Interviewer: We start with a minibinder against an Immunity 22 family protein from Bacillales.

Target sequence: MRNAVAIWAGNFNTEEELMSYTEGSSGDGVTGGNFIDEAGIEGLDQDFMERHFAGSGEERRSLVTYLRHEYIEDSAFAEQLPADLEARLAPYNSVVLVYGNDSPYGPVNEMLLDNVVSNNIAASFPMILIARVEYESLGR

Starting binder: MSKIEEALKRLIELIVELADKDIDEIADKIKEMKEELKKAFKSKEDKEEFRNYVLDVVRNVDTKVKEKGKKLPEHELVEIRMLIKEEYLELIQ

Predicted structure:
Amino acid sequence: MRNAVAIWAGNFNTEEELMSYTEGSSGDGVTGGNFIDEAGIEGLDQDFMERHFAGSGEERRSLVTYLRHEYIEDSAFAEQLPADLEARLAPYNSVVLVYGNDSPYGPVNEMLLDNVVSNNIAASFPMILIARVEYESLGR
Amino acid sequence: MSKIEEALKRLIELIVELADKDIDEIADKIKEMKEELKKAFKSKEDKEEFRNYVLDVVRNVDTKVKEKGKKLPEHELVEIRMLIKEEYLELIQ
């Protein structure tokens, strides 16, 4: 089974603004005002997201450590992260991860397994794609 | 469908109980519950309703954990959601 994660970075004034921007759904009456509509990922299922707000430099370093070390058991994931991940994240206080797979019984965000995450990005989209990596799940 | 709904409510309670412990215990409970759900599932015409119950559990896990004053690491929440969807939607194939 193929798994993927896409990682975006951006800046928000508060954690609540990040949560509000990423918890909206397509067609909830706010045009161009949420991650799902603006990221250009058709049919994105927000149930499979991580949202991280790092209000300080120490919290940003902890986030980089989390990404590299919390997934060390998933060797394919950690090895594919950009070598300069810390430098790429330095201008940003927020990170969003979206997970996907091609499970024959219930695929999740399957478009992430192809290079479609950048095709229809709204001009007002406030985040950039830092990485998209494929990995093996925890073997469950 | 009361048996399926009851089983899924018990699963959420088990996840909340185990939320600050080892994710492997949670995964074991998800797989154990699969056998109960398999026995309770009676017909293919219930597939859409079963799918909706599974998705409802997926969408409420984090809220239920937080309501009890507990916290799962974010990647564990995602893994739990993906495991539930993968294991239980297999039953309606």
């Amino acid at each position: 089974m193929r798994n993927a994660v896409a990682i975006w970075a951006g800046n928000f004034n508060t954690e609540e603004e990040l949560m509000s921007y990423t918890e909206g759904s397509s067609g909830d009456g706010v045009t161009g005002g949420n991650f799902i509509d603006e990221a250009g990922i058709e049919g994105l299922d927000q149930d499979f997201m991580e949202r991280h707000f790092a209000g300080s430099g120490e919290e940003r370093r902890s986030l980089v450590t989390y990404l590299r070390h919390e997934y060390i058991e998933d060797s394919a994931f950690a090895e594919q992260l950009p070598a300069d991940l810390e430098a790429r994240l330095a201008p940003y206080n927020s990170v969003v991860l979206v997970y996907g797979n091609d499970s024959p019984y219930g695929p999740v965000n399957e478009m992430l397994l192809d290079n479609v995450v950048s095709n229809n990005i709204a001009a007002s989209f406030p985040m950039i794609l830092i990485a998209r990596v494929e990995y093996e799940s925890l073997g469950r | 469908m009361s048996k399926i709904e009851e089983a899924l409510k018990r699963l959420i309670e088990l996840i909340v109980e185990l939320a600050d412990k080892d994710i492997d215990e949670i995964a074991d409970k998800i797989k154990e519950m699969k056998e109960e759900l398999k026995k309770a599932f009676k017909s293919k015409e219930d597939k859409e309703e079963f799918r909706n119950y599974v998705l409802d559990v997926v969408r409420n896990v984090d809220t239920k954990v937080k309501e009890k004053g507990k916290k799962l690491p974010e990647h564990e929440l995602v893994e739990i959601r993906m495991l539930i969807k993968e294991e239980y939607l297999e039953l309606i194939q």

How does it sit?

Designer: Mostly on its fourth helix. Binder V78, R81 and M82 gather around target F48, with H75 near target Y66 and the binder's tail against target Y105. From helix 3, V58 and R59 meet target D47. Nothing here is measured: all structures and effects on binding are model predictions. Each trial mutates the template, the best design so far.

Interviewer: Binder V58 rests against target D47. Does V58L weaken the hold?

Designer: Yes, the predicted hold is greatly reduced, and no reliable pose emerges. There may be too little room for a longer side chain.

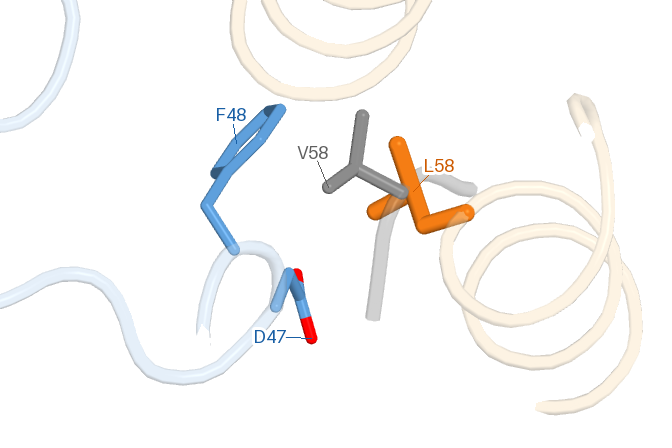
V58L near target D47 and F48, with the old side chain gray, the new one orange and target residues blue. Each close-up shows one of several predicted models, with close polar atoms joined by dashes; the text counts only contacts that most of the models share.

Interviewer: Binder K85 forms a salt bridge with target D45 and touches F48, while binder E90 lies against target Y105. Does K85L/E90K raise, lower or preserve binding?

Designer: It lowers predicted binding sharply, leaving the placement uncertain. Leucine cannot keep that salt bridge, but the charge reversal at 90 could also matter.

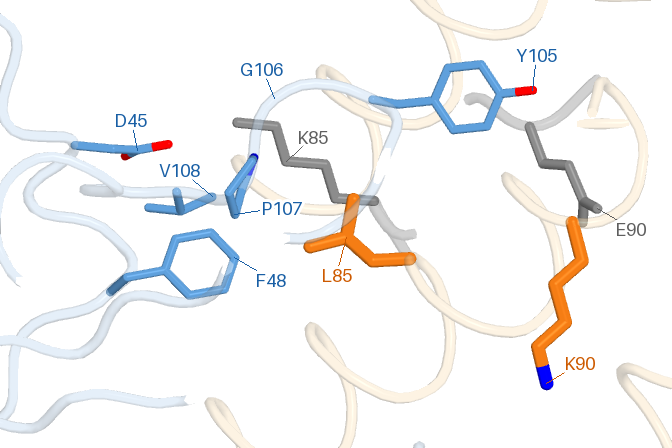
K85L/E90K near target D45, F48 and Y105.

Interviewer: Binder V78 nestles against target F48 and Y99. What would you expect from V78R?

Designer: Expect much weaker binding, with no settled pose. A long, charged side chain probably fits poorly where a compact, nonpolar one meets two aromatic rings.

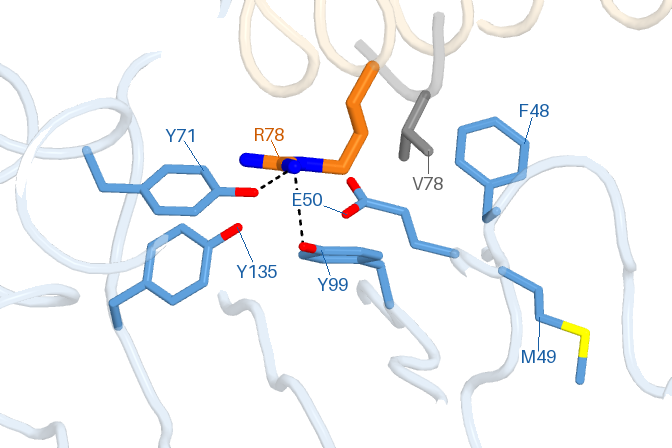
V78R near target F48 and Y99.

Interviewer: Binder H75 hydrogen-bonds to target Y66 and touches Y71. True or false: with H75K, the binder holds less well than the template.

Designer: False; it is predicted to bind better, and this becomes the template. K75 keeps the backbone hydrogen bond to target Y66, adds hydrogen bonds to E50 and E70, reaches F77, and forms salt bridges with target E70 and D74. Lysine plausibly suits this patch because its carbon chain can lie along rings while its charged tip reaches acids.

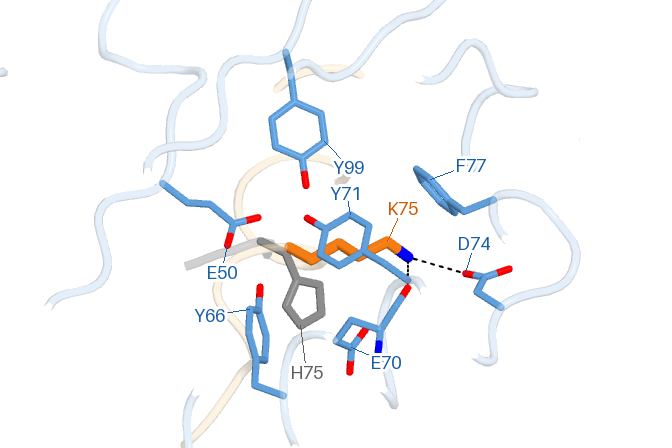
H75K near target Y66, E70, Y71 and D74.

Interviewer: Binder K75 has those contacts, and K85 now touches target F48 and V108. Does K75H/K85D bind less or more avidly?

Designer: Far less avidly, by prediction, and without a dependable pose. Restoring histidine makes this the starting design plus K85D, and the start does dock, which implicates the aspartate. Target D45 may repel it.

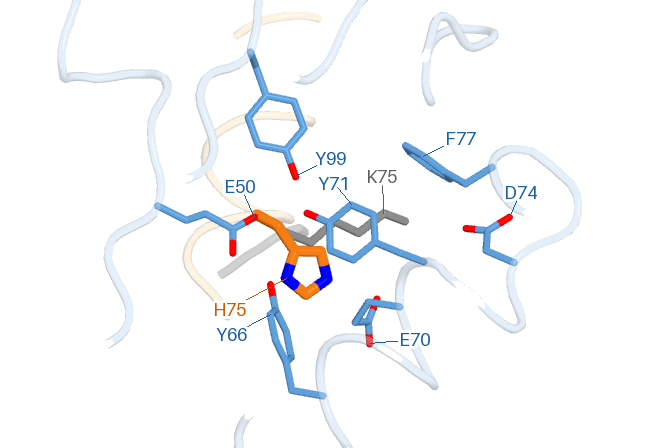
K75H laid onto the earlier pose, near target Y66, E70 and D74.

Interviewer: Binder R81 hydrogen-bonds to the backbone of target D47 and leans on F48. In deciding what to keep, should we expect R81M to bind worse?

Designer: Yes, it should be far worse, and the model cannot place it confidently. Methionine could still cover a ring, but it cannot donate that hydrogen bond, which is the likely problem.

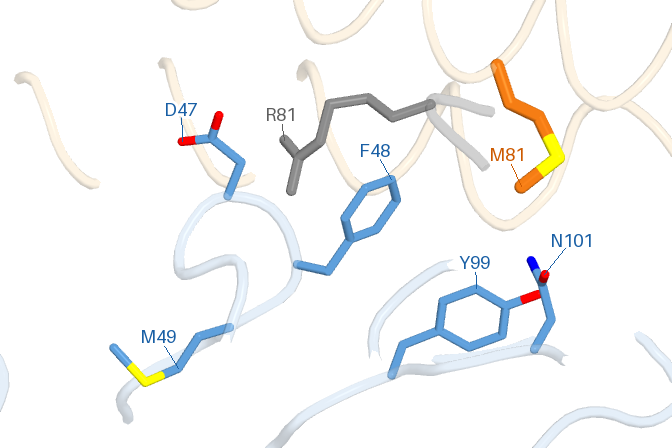
R81M near target D47 and F48.

Interviewer: Binder R51 only grazes target Y105, while binder K75 pairs with target E70 and D74. Does R51S/K75Q loosen the hold?

Designer: Yes, the computed hold drops steeply, with no clear docking. Each mutation removes a positive charge, which may matter against this acidic target, but their effects cannot be separated.

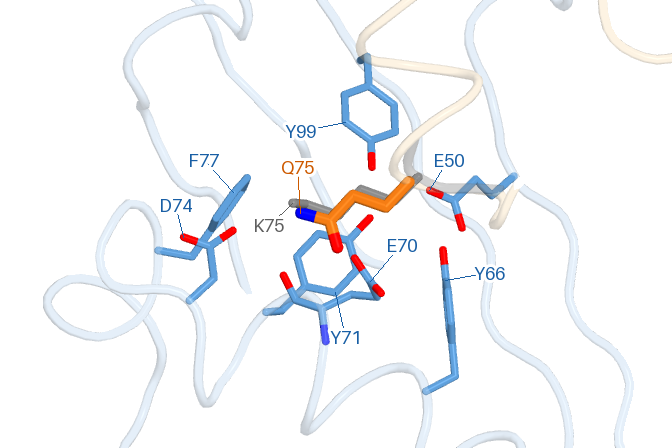
K75Q laid onto the earlier pose, near target E70, Y71 and D74.

Interviewer: Binder L89 just brushes target Y105. Say whether L89V raises, lowers or preserves binding.

Designer: It lowers it greatly in the prediction, and no trustworthy pose remains. So faint a contact doesn't explain that. Valine's poorer fit in helices might contribute.

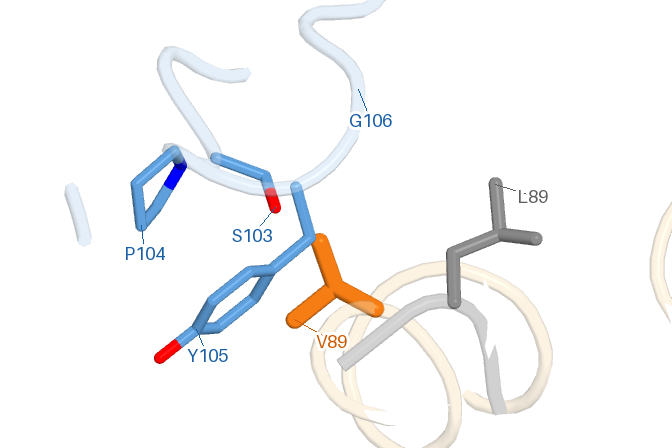
L89V laid onto the earlier pose, near target Y105 and G106.

Interviewer: Binder K75 reaches target E70 and D74, and binder R81 bonds to target D47's backbone. What do you expect from K75Y/R81M?

Designer: Expect far weaker binding and an unresolved pose. R81M does that alone, so we learn little about tyrosine at 75.

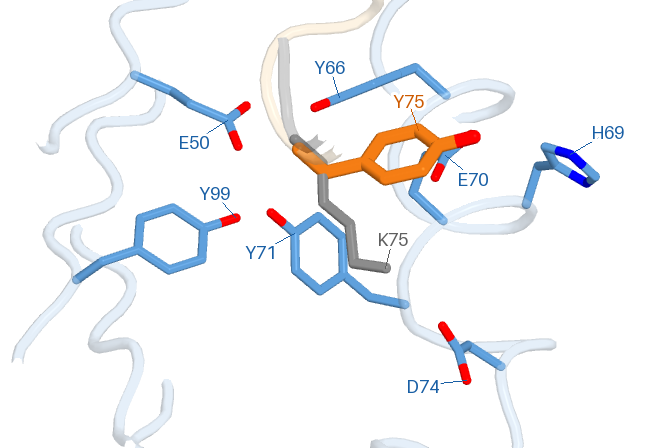
K75Y laid onto the earlier pose, near target Y66, E70 and Y71.

Interviewer: Back to binder L89, at the edge of target Y105. True or false: L89A binds less well than the template.

Designer: True, predicted binding is weaker. A89 does sit against target Y105, but binder K75 loses its salt bridge to target E70, and binder M82 leaves target V108. Perhaps the helix settles differently. Alanine fares less badly than valine, so size alone isn't the explanation.

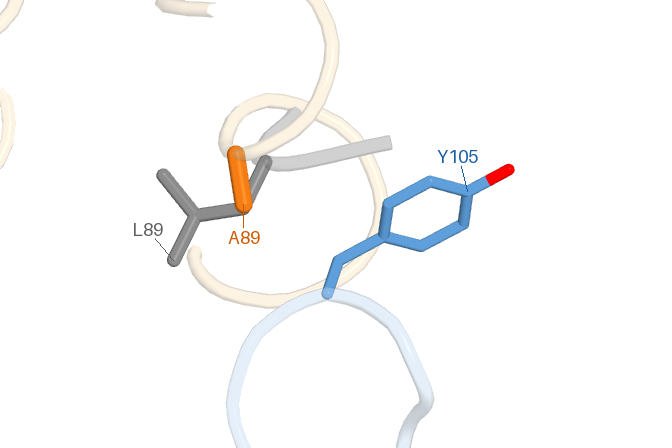
L89A beside target Y105.

Interviewer: Binder K75 lies among target E70, Y71 and F77, and binder E90 against target Y105. Is K75V/E90I less or more avid?

Designer: Much less avid, the model predicts, with no convincing placement. Valine lacks lysine's reach and charge, and both new residues branch close to the backbone, which helices tend to disfavor. Either could be responsible.

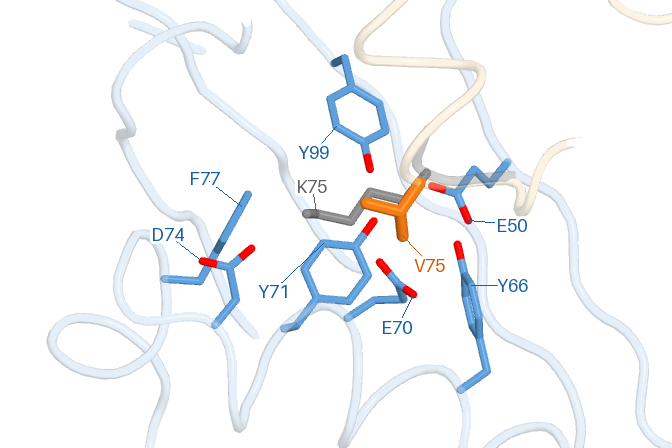
K75V laid onto the earlier pose, near target E70, Y71 and F77.

Interviewer: Binder E74 touches target E50 and H52, while binder R81 meets target D47 and F48. Should E74Q/R81K bind worse than the template?

Designer: No, it should bind better, and both mutations carry forward. Q74 stays against target E50 and gains a hydrogen bond to target R51's backbone. K81 preserves arginine's contacts, including the hydrogen bond. Elsewhere, binder K85 bonds to target P107's backbone, while binder K75 eases away from target E70. Removing a negative charge beside target E50 plausibly helps, though neither mutation is tried alone.

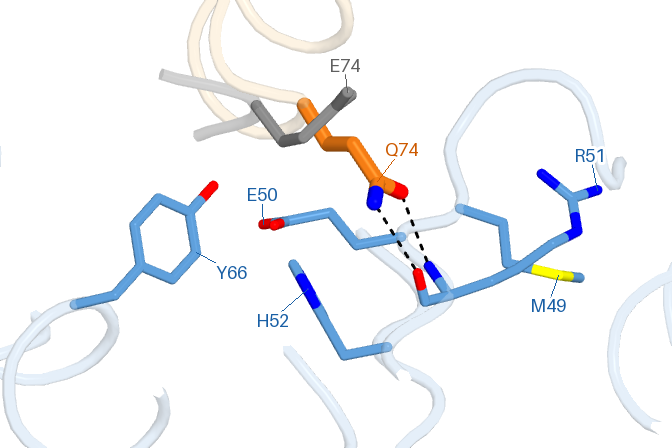
E74Q near target E50, R51 and H52.

Interviewer: In this template, binder K75 contacts target Y66 and F77, and binder E79 has no lasting partner. Does K75S/E79F reduce the hold?

Designer: Yes, the predicted hold is much weaker, and the binder docks differently. S75 scarcely reaches target Y99, while F79 lies against target Y105 and R140. Serine may be too short to anchor this spot, or phenylalanine may favor another arrangement.

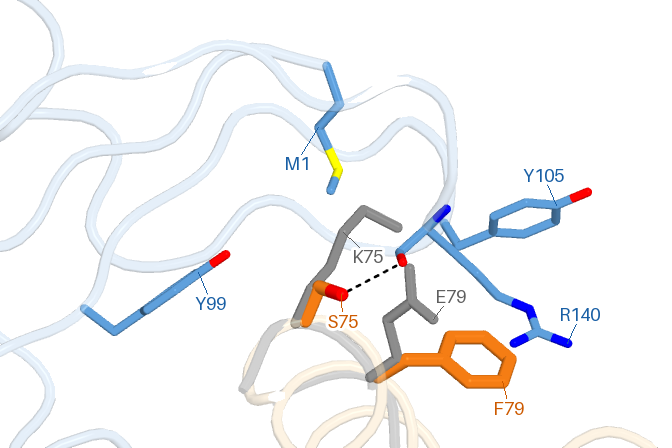
K75S/E79F near target Y99, Y105 and R140, with the old binder laid onto the new pose.

Interviewer: Binder Q74 touches target E50 and bonds to target R51's backbone; binder E76 skims target Y71. Is binding raised, lowered or preserved by Q74N/E76A?

Designer: Lowered, in the model, and the pose shifts. N74 still touches target E50 but bonds to Y66 instead, A76 grazes target L138, and binder V78 comes off target F48. The shorter amide may draw the helix out of position, though E76A could share the blame.

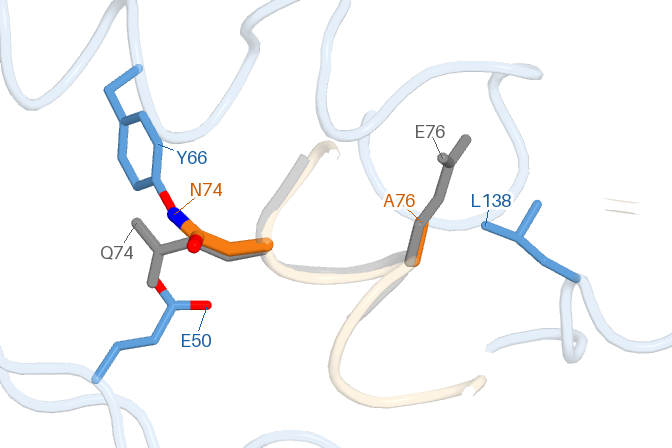
Q74N/E76A near target E50, Y66 and L138, with the old binder laid onto the new pose.

Interviewer: Binder V58 now rests on target F48. What would you expect with V58R?

Designer: Expect much weaker binding. R58 forms salt bridges with target D45 and D47, but the binder shifts, and its K75 loses target Y66 and F77. As with leucine, extra bulk seems the likely trouble. New salt bridges need not repay a disturbed fit.

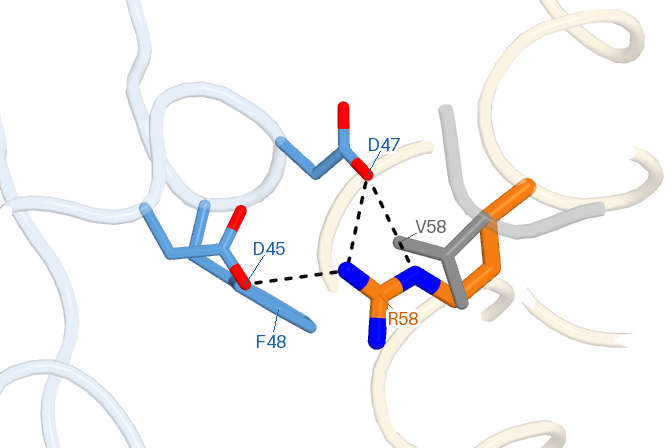
V58R near target D45, D47 and F48.

Interviewer: Binder Q74 bonds to target R51's backbone, and binder V78 sits against target F48 and Y99. True or false: Q74L/V78M binds less well.

Designer: True; it is predicted to bind far less well, with no definite pose. Leucine gives up the hydrogen bond, and methionine may crowd the rings, as arginine may. We can't tell which matters more.

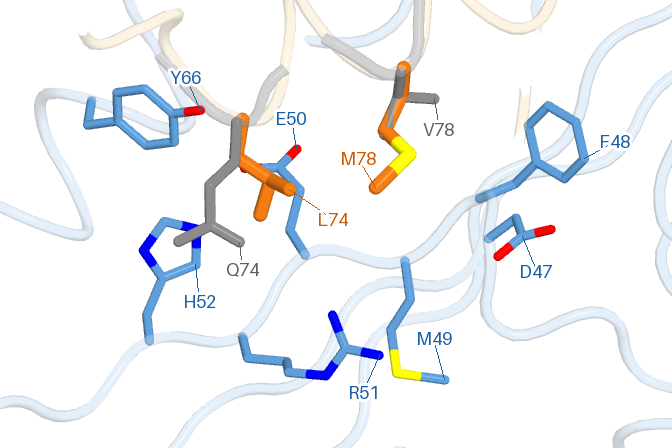
Q74L/V78M laid onto the earlier pose, near target F48, E50 and R51.

Interviewer: Binder K75 contacts target Y66 and F77, and binder L89 now rests on target Y105. Does K75Q/L89Y bind less or more avidly?

Designer: Far less avidly, as modelled, and its position is uncertain. K75Q appears in both this and an earlier poor variant, which casts suspicion on it, but tyrosine at 89 isn't cleared.

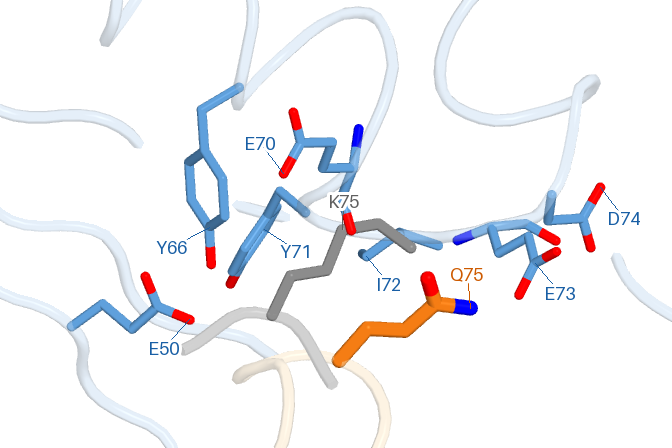
K75Q near target Y66, E70 and Y71.

Interviewer: Binder F50, in helix 3, makes no consistent target contact, and binder L89 touches target Y105. Should F50L/L89F be worse than the template?

Designer: No, it should bind better, so it becomes the template. F89 lies against target Y105 and extends to G106, while L50 stays clear of the target. A broad ring plausibly covers that loop better, but F50L might help by changing the binder's own packing.

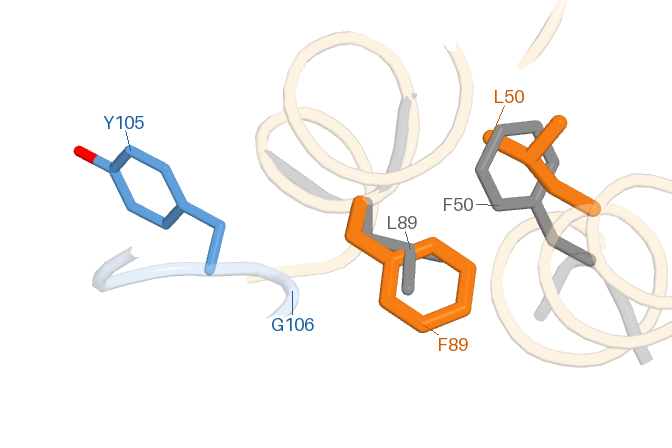
F50L/L89F, with target Y105 and G106.

Interviewer: Which design comes out best overall?

Designer: That one, carrying F50L/E74Q/H75K/R81K/L89F. Its predicted binding is far better than the start's, with a confidently modelled interface.

Final binder: MSKIEEALKRLIELIVELADKDIDEIADKIKEMKEELKKAFKSKEDKEELRNYVLDVVRNVDTKVKEKGKKLPQKELVEIKMLIKEEYFELIQ

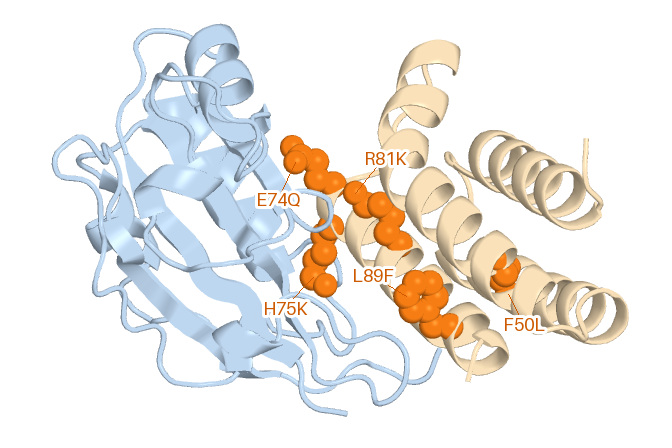
The final complex, with the target pale blue, the binder pale orange and side chains that differ from the start as orange spheres.

Interviewer: What does this target want from a binder?

Designer: The predictions favor a snug helix across target F48 and Y99, using binder V78 and M82, with a compact V58 alongside and R59 pairing with target D47. They favor a positively charged hydrogen-bond donor at binder 81 for target D47's backbone, and lysine at 75 near target Y66, Y71 and F77. Lysine 75's salt bridges don't persist in the final model, so its reach may matter as much as its charge.

With less certainty, because the mutations come in pairs, they favor glutamine at binder 74 beside target E50, keeping lysine at 85 by target P107, and phenylalanine at 89 against target Y105 and G106. They disfavor longer side chains at binder 58 and 78, losing the donor at 81, an acid at 85, smaller residues at 89, and new contacts gained by pushing the helix out of place.